A small helical binder on this site has a mixed surface to cover: aromatic rings and aliphatic side chains lie among serines, histidines and charged groups. Burying the greasy parts generally pays, but burying a polar group without a partner costs. The target is a phage integrase from Bacilli, possibly just one domain of it, and the binder is a 70-residue minibinder. Every structure and outcome here is computed, with no affinity measurement behind it.

Target sequence: MEVIPETSLENHHRKIVFEMLFYTGLRIGELEALTWKHVDLKKNQITIEKTLIYKTKNDWYLSTPKTKTAYRTIGIGKKLSEKLNKWKELQGRIGNFEFVCQLDETFTSPYCFSNWLKGYAEKAGVRKIKLHSLRHSHVAMLVEQNIQPLVIKERLGHSNIQITIGTYGHLYAKSDEQIVNVLN

Starting binder: SLDFVEMFIKKQIKKGREFIEELKKNGLKDNEEARKEARKQILIFKLLKESGVYEEEIKEIIKKFEDFLN

Folding the sequences together gives this model.
């Protein structure tokens, strides 16, 4: 029987959560509400259906999306899928959990993730990094790669960064010269 | 764990500095494609500024691109 130290398991848990936030652009509540039923590691896709509304460990609920665009299926990279599969294996040694980010019978508070992220930032010699900053960095990565604005918008669902996406949409638009070339 | 975020931002800062230097050296102020790319760089760095990582360097780069466009 393989024994996994508690600190090692918690480190794997924190790492997969932060990598998911950065490489998917999910909000922390969407990630915590993600179940294994909504993860397709063969197709490298996840489906976002609910979000965790967390007040205390004894006062939380799962909220459904208010708009159709918040309910969405997004692709993930092969490398992230491999890491998720490895995490599923490790999590399975502790128990049969419904939720991807579950470590026991309760949800980890978003406050805990924020505090852990702050601690990692201090160790790396950086000032501060917030959970929502991982989502913004994800969008910056997609803009840098010239991903279509509508694709980014659909991937993020309902988003507080819609003004920034709107600005990108105006920059992405083809010039009149480019349009005339297509018509010729 | 946070290395992937810091590395991405550091890489973008290096690219941004190299790009603004190239724009100056090649006199591309009136080139519309260069101006579009400069505006895109400002957007990228405004998104990355929210991280709090390398904030002063990011502010500097945004200012340099804004000056290029003016």
């Amino acid at each position: 029987m393989e024994v996994i130290p508690e600190t090692s398991l918690e480190n794997h848990h924190r790492k997969i959560v932060f990598e998911m936030l950065f490489y998917t652009g999910l909000r922390i509540g969407e990630l915590e509400a993600l179940t294994w039923k909504h993860v397709d590691l063969k197709k490298n896709q996840i489906t976002i259906e609910k979000t965790l509304i967390y007040k205390t460990k004894n006062d939380w609920y799962l909220s459904t999306p208010k708009t159709k665009t918040a309910y969405r299926t997004i692709g993930i990279g092969k490398k992230l899928s491999e890491k998720l599969n490895k995490w599923k294996e490790l999590q399975g040694r502790i128990g049969n959990f419904e939720f991807v980010c579950q470590l026991d019978e309760t949800f980890t508070s978003p406050y805990c993730f924020s505090n852990w992220l702050k601690g990692y930032a201090e160790k790396a010699g950086v000032r501060k990094i917030k959970l929502h900053s991982l989502r913004h960095s994800h969008v910056a990565m997609l803009v840098e790669q010239n991903i279509q604005p509508l694709v980014i918008k659909e991937r993020l669902g309902h988003s507080n960064i819609q003004i920034t996406i709107g600005t990108y949409g105006h920059l992405y638009a083809k010039s009149d010269e480019q349009i005339v070339n297509v018509l010729n | 764990s946070l290395d992937f975020v810091e590395m991405f931002i550091k890489k973008q800062i290096k690219k941004g500095r190299e790009f603004i230097e190239e724009l100056k050296k090649n006199g591309l102020k009136d080139n519309e494609e260069a101006r579009k790319e400069a505006r895109k760089q400002i957007l990228i760095f405004k998104l990355l500024k929210e991280s709090g990582v390398y904030e002063e360097e990011i502010k500097e780069i945004i200012k340099k691109f804004e000056d290029f466009l003016n």

Residues numbered above 100 belong to the target, and lower numbers are the binder's unless marked otherwise. At the start, the binder's N-terminal Leu2 rests on Leu117, Tyr120 and Ala121, while Phe4, Val5 and Phe8 in helix 1 gather around target Phe22. Helix 2 lays Leu43, Ile44, Leu47 and Leu48 along the target, and Val53 in the following loop meets Val126 and Ile129. Each variant is compared with the parent sequence, meaning the best design so far.

Is binding gained or reduced with L2I, R39D and L43I?

Result: Neither; predicted binding is about unchanged, and the parent stays. Ile2 keeps Tyr120 and Ala121 but lets go of Leu117. In helix 2, Ile43 trades Val143 and Thr164 for Thr167 while holding Tyr168. Asp39 touches Leu171 as the arginine did, which suggests that this contact needs no positive charge.

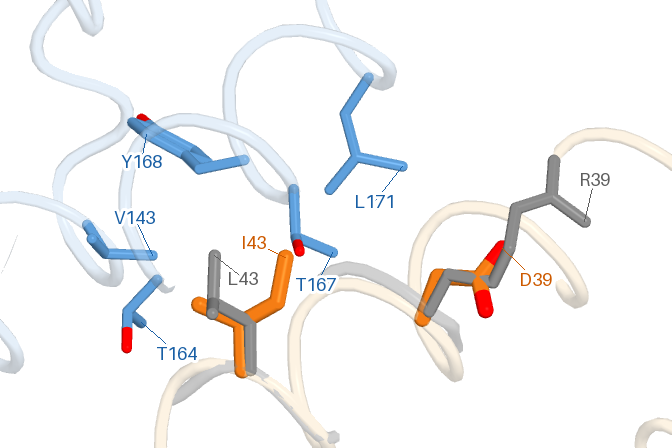
L43I and R39D near Val143, Tyr168 and Leu171, with old side chains gray, new ones orange and target residues blue. The close-ups each come from a single predicted structure, whose polar contacts are dashed; some don't hold up in repeat predictions, and the text doesn't count them.

Imagine a version that differs only by K36E, L43M and E50Y, all in helix 2. How would its affinity compare?

Result: Predicted affinity is lower than the parent's. Glu36 leaves Leu171 for a salt bridge with Lys174, and Tyr50 stays on His136 with a backbone hydrogen bond to Ser133. Met43 shifts toward Thr167 much as Ile43 did, so that shift alone is an unconvincing explanation for the drop.

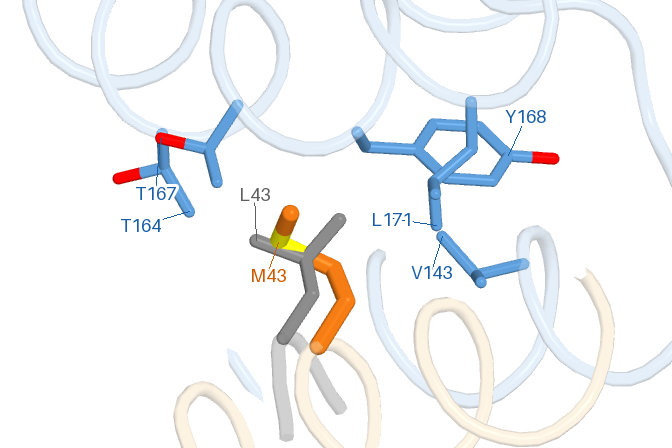
L43M with Val143, Thr164, Thr167 and Tyr168.

Could K15P and R39K give the binder a tighter hold on the target?

Result: No, the predicted hold is far looser, and no reliable bound arrangement emerges. The parent's Lys15 forms a salt bridge with Glu144. Proline removes that charge and lacks the backbone NH that helix 1 needs, making it a likelier culprit than the mild swap at position 39, opposite Leu171.

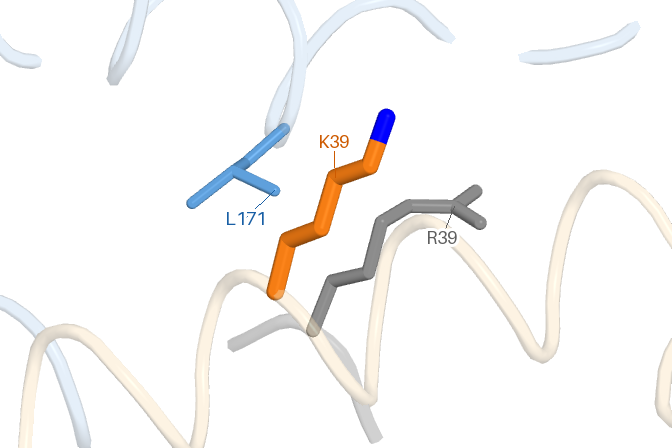
R39K beside Leu171.

Do L2K and L48M raise binding?

Result: They don't; they lower predicted binding. Lys2 keeps Tyr120 and reaches Ala124 but leaves Leu117 and Ala121, a greasy patch with little to offer a charge. Met48 only grazes Ala140, whereas leucine sat against both it and Ser137. Phe4, Phe8 and Val53 also shed contacts, so the disturbance seems to spread.

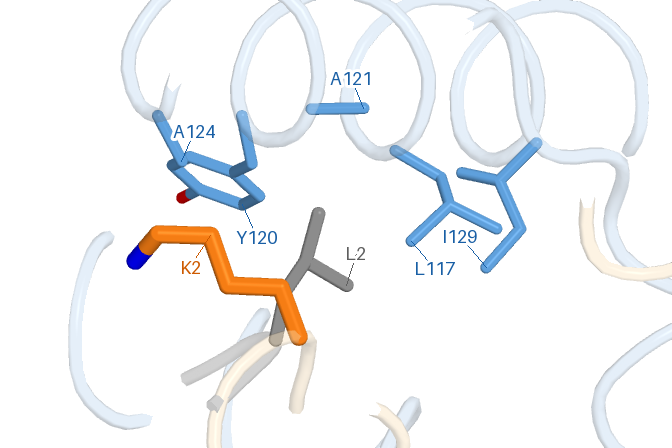
L2K among Leu117, Tyr120, Ala121 and Ala124.

Is binding gained or reduced with V5M, K40M and L47M?

Result: Reduced, in the prediction. The methionines reach widely: Met5 adds Leu134, Met40 adds Tyr168 and Leu171, and Met47 adds Val143 and Thr164. But Lys40's hydrogen bond to Asn146 disappears, Phe8 leaves Ala140, and Val53 leaves Ile129. Extra contact from flexible side chains may not repay those losses.

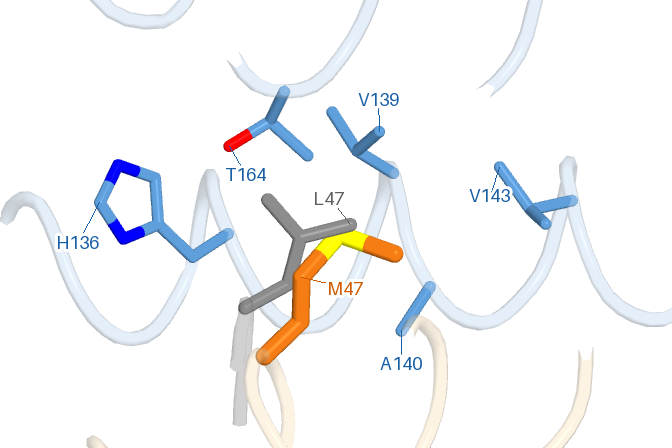
L47M with Val139, Ala140, Val143 and Thr164.

How would affinity compare if the only differences were E6D and L48A?

Result: It is predicted to be lower. Position 6 in helix 1 has no lasting target contact with either acid. Ala48 is too short to fill the leucine's place against Ser137 and Ala140, and Val53 again slips off Ile129. The lost packing at position 48 is the more plausible cause.

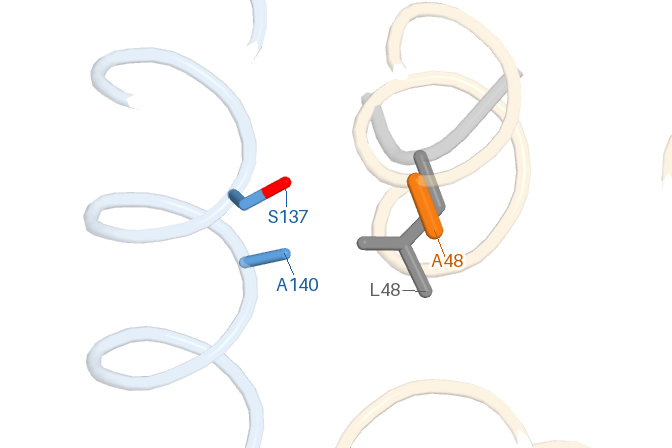
L48A opposite Ser137 and Ala140.

Could S51E, G52N and V53I tighten the binder's hold?

Result: No, the modelled hold is looser. At the end of helix 2, Ser51 only brushes the target, whereas Glu51 hydrogen-bonds to Ser133, Ser137 and the Leu134 backbone. Asn52 and Ile53 keep their predecessors' contacts. The contacts do not explain the decline, though burying a carboxylate or losing a flexible loop glycine could be costly.

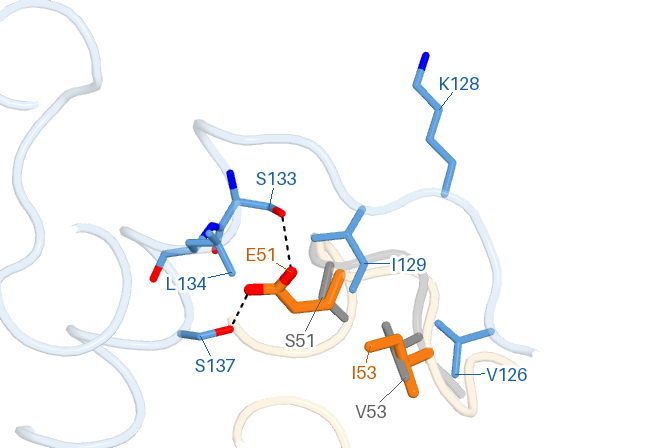
S51E and V53I with Val126, Ile129, Ser133, Leu134 and Ser137.

Does the combination of L2M, K40L and E50Q raise binding?

Result: It doesn't; computed binding falls. Met2 stays on Tyr120 but exchanges Leu117 and Ala121 for Ile129. Leu40 keeps Val143 and adds Tyr168, yet its hydrocarbon side chain cannot hydrogen-bond to Asn146. Gln50 gains a hydrogen bond to His136, apparently too little to offset the other changes.

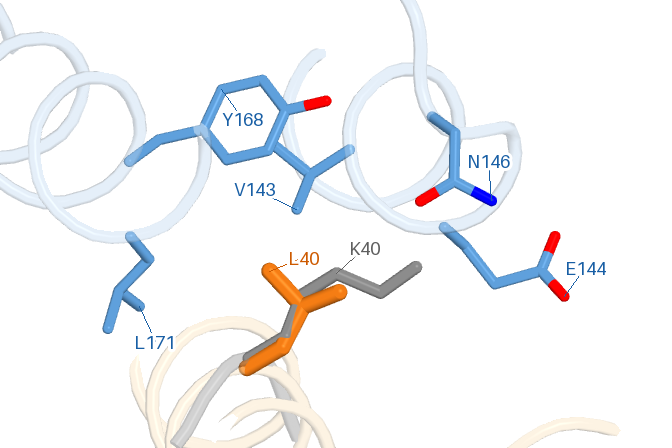
K40L with Val143, Asn146 and Tyr168.

Is binding gained or reduced with F8E, S51E and I62V?

Result: Greatly reduced, by prediction, with no dependable placement on the target. The parent's Phe8 spans target Phe22, Ala140 and Met141, a nonpolar surface ill suited to glutamate. Glu51 previously allowed a bound model, and Ile62 in helix 3 has no regular target contact, so suspicion falls mainly on F8E.

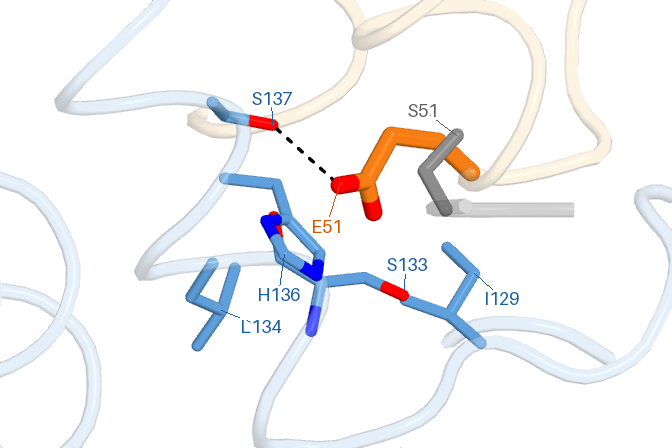
S51E near Ser133, Leu134 and Ser137.

Picture the parent with F4L, L48Y and E50R. How would its affinity compare?

Result: Predicted affinity is far lower, and the binder's position becomes uncertain. F4L removes the ring lying on target Phe18, Glu19 and Phe22. L48Y brings a bulky, polar-tipped ring to the spot beside Ser137 and Ala140, and E50R reverses the charge next to His136. Any of these could contribute.

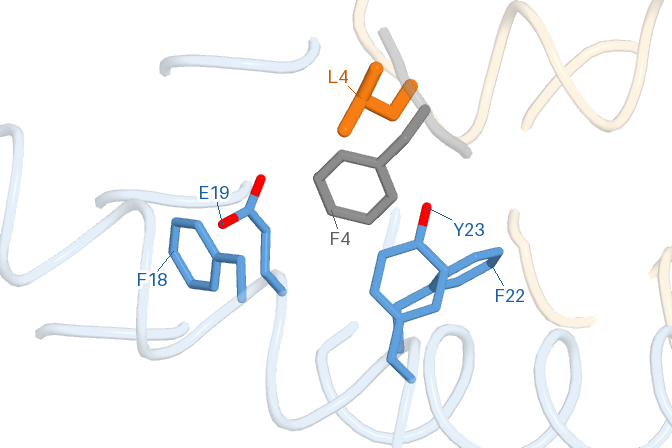
F4L, laid onto the parent's pose, with target Phe18, Glu19, Phe22 and Tyr23.

Could L2E, E6D and E50I give a tighter hold?

Result: No, a looser one is predicted. Glu2 retains only Tyr120, and like lysine it seems a poor match for Leu117 and Ala121. Asp6 now touches Val126, and Ile50 lies against Ser133 as well as His136, but Val53 loses Ile129.

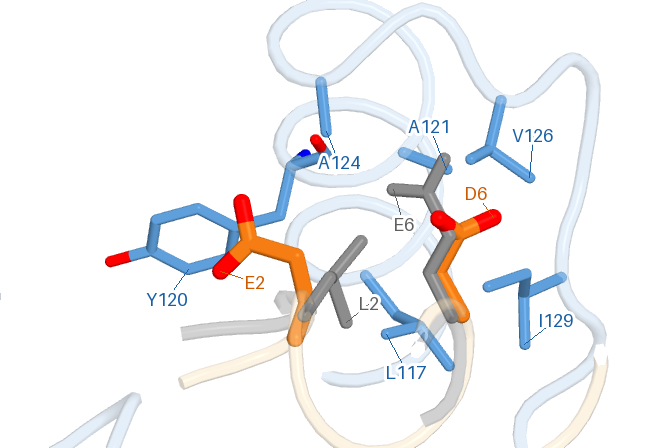
L2E and E6D with Leu117, Tyr120, Ala121 and Val126.

Do K11E and V53F raise binding?

Result: They do, by a large predicted margin, and this variant becomes the parent sequence. Phe53 keeps Val126 and trades Ile129 for Ala124. Leu47 gains His136, while Phe8 loses Ala140. Position 11 in helix 1 stays clear of the target, so the broad ring covering a nonpolar patch is the likelier cause, though the charge reversal could also help.

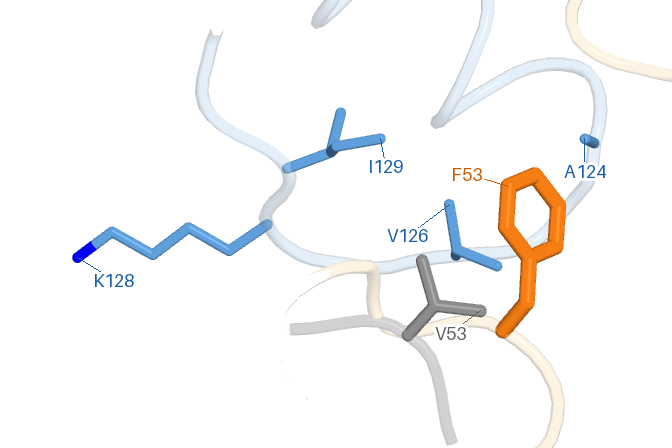
V53F with Ala124, Val126 and Ile129.

Is binding gained or reduced with S1R and D3E?

Result: Reduced, in the prediction, so neither swap is kept. These N-terminal positions make no persistent target contact before or after. Phe53 comes away from Ala124, hinting at an indirect effect, but the contacts give no clear cause.

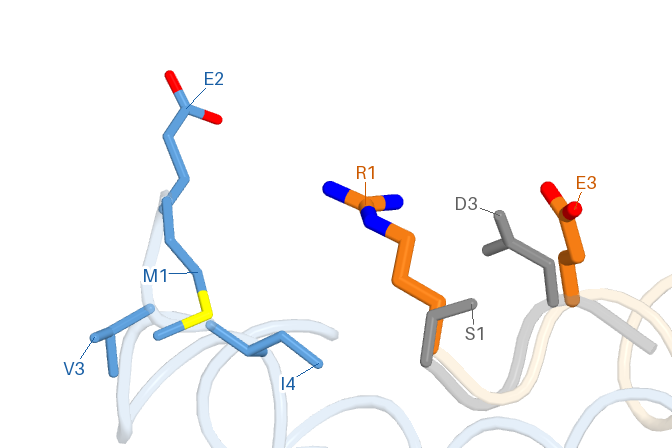
S1R and D3E with target Met1, Glu2, Val3 and Ile4.

Suppose the parent takes L43K, I44F and L47I. How would its affinity compare?

Result: It is predicted to be far lower, with no trustworthy model of the complex. These positions form the central face of helix 2: Leu43 on Thr164 and Tyr168, Ile44 on Val143 and Glu144, and Leu47 on His136, Val139, Ala140 and Thr164. Adding a charge, a large ring and a differently branched side chain together probably spoils that fit.

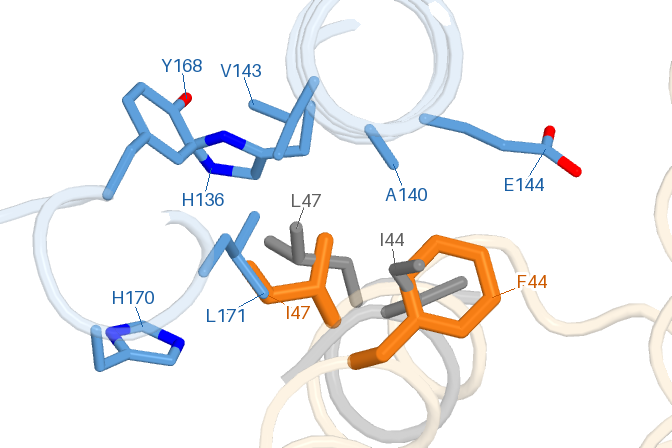
L47I and I44F near His136, Ala140, Val143 and Glu144.

Could D3Y, V5Y and F53W give the binder a tighter hold?

Result: Yes, the predicted hold is tighter, and all of these swaps carry forward. Where Val5 touched only target Phe22, Tyr5 also reaches Ile129, Leu134 and Ser137, hydrogen-bonding to Ser137 and the Ser133 backbone. A ring tipped with a hydroxyl plausibly suits this mixed surface. Trp53 keeps Ala124 and Val126, Tyr3 makes no stable contact, and Leu2 gains target Phe18. Gln12 and Lys15, however, both lose Glu144.

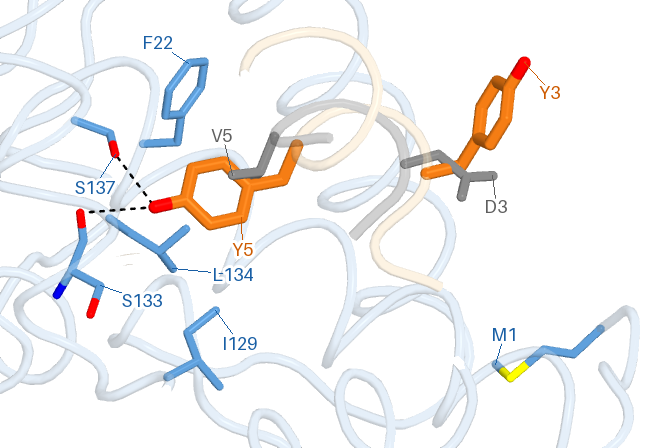
V5Y and D3Y with target Phe22, Ile129, Ser133, Leu134 and Ser137.

Does the pair F4N and E33N raise binding?

Result: It doesn't; predicted binding drops sharply. Phe4 nestled against target Phe18, Glu19 and Phe22, but the small, polar Asn4 only skims target Glu19 and Tyr23. Leu2 also loses Ala121, and Lys40 loses Tyr168. Position 33 in helix 2 stays off the interface, pointing to the missing ring as the main cause.

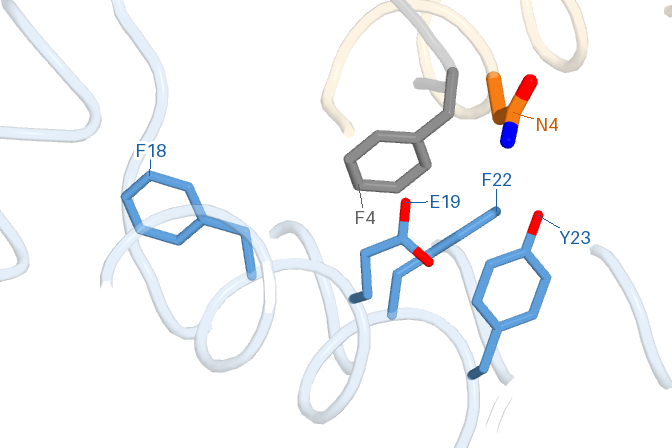
F4N with target Phe18, Glu19, Phe22 and Tyr23.

Is binding gained or reduced with L48A, E50L and E55R?

Result: Heavily reduced, as computed, and the binder finds no convincing place to sit. Ala48 again removes the bulk facing Ser137 and Ala140. In this parent, Glu50's side chain hydrogen-bonds to His136, which leucine cannot do. Glu55 in helix 3 pairs with Lys128, and arginine would be expected to repel it. The losses may compound.

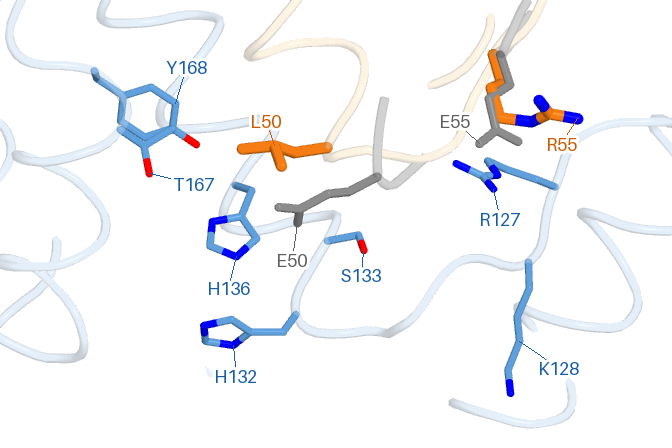
E50L and E55R with Lys128, Ser133 and His136.

Imagine a version that differs only by Y5L, Q41R and W53F. How would its affinity compare?

Result: Predicted affinity is higher, and this variant becomes the parent. Leu5 gives up the tyrosine's hydrogen bonds and touches only target Phe22, while Gln12 regains Glu144 and Lys15 restores its salt bridge there. Phe53 sits on Ala121 and Val126, and Arg41 in helix 2, like the glutamine, has no settled contact. The smaller residue at position 5 may let helix 1 seat better, though no swap is isolated. Tyr5's hydrogen bonds appear dispensable.

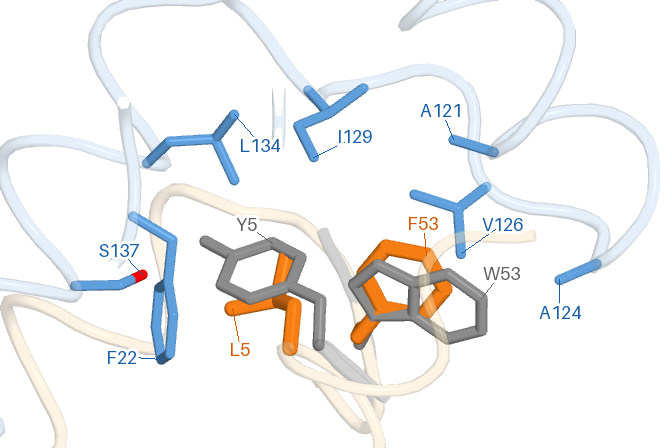
Y5L and W53F with target Phe22, Ala121, Val126 and Ser137.

That variant is the best design overall. It carries D3Y, V5L, K11E, Q41R and V53F relative to the start, and it has a confidently modelled interface and far stronger predicted binding.

Final binder: SLYFLEMFIKEQIKKGREFIEELKKNGLKDNEEARKEARKRILIFKLLKESGFYEEEIKEIIKKFEDFLN

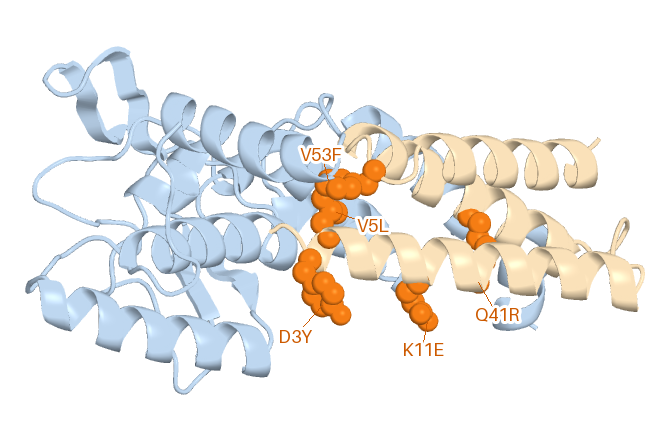
The final complex, with the target pale blue, the binder pale orange and side chains that differ from the start as orange spheres.

Since the swaps came in groups, the lessons for single positions are inferences. The predictions favor a nonpolar N-terminal cluster: leucine or perhaps isoleucine at position 2 against Tyr120 and Ala121, and phenylalanines at 4 and 8 around target Phe22. Position 5 accommodates leucine or tyrosine, with leucine in the best design. Every improved variant has an aromatic ring at 53, beside Val126. Along helix 2, the predictions favor branched aliphatic residues at 43, 44, 47 and 48, covering Ala140, Val143, Thr164 and Tyr168. Leu48 looks especially particular, since variants with alanine, methionine or tyrosine there all fare worse.

Around this core, the favored design keeps matched polar partners: Lys15 with Glu144, Lys40 with Asn146, Glu50 with His136 and Glu55 with Lys128. The predictions argue against charged or small polar residues in the nonpolar positions, against proline in helix 1, and against choosing a side chain merely because it touches more of the target.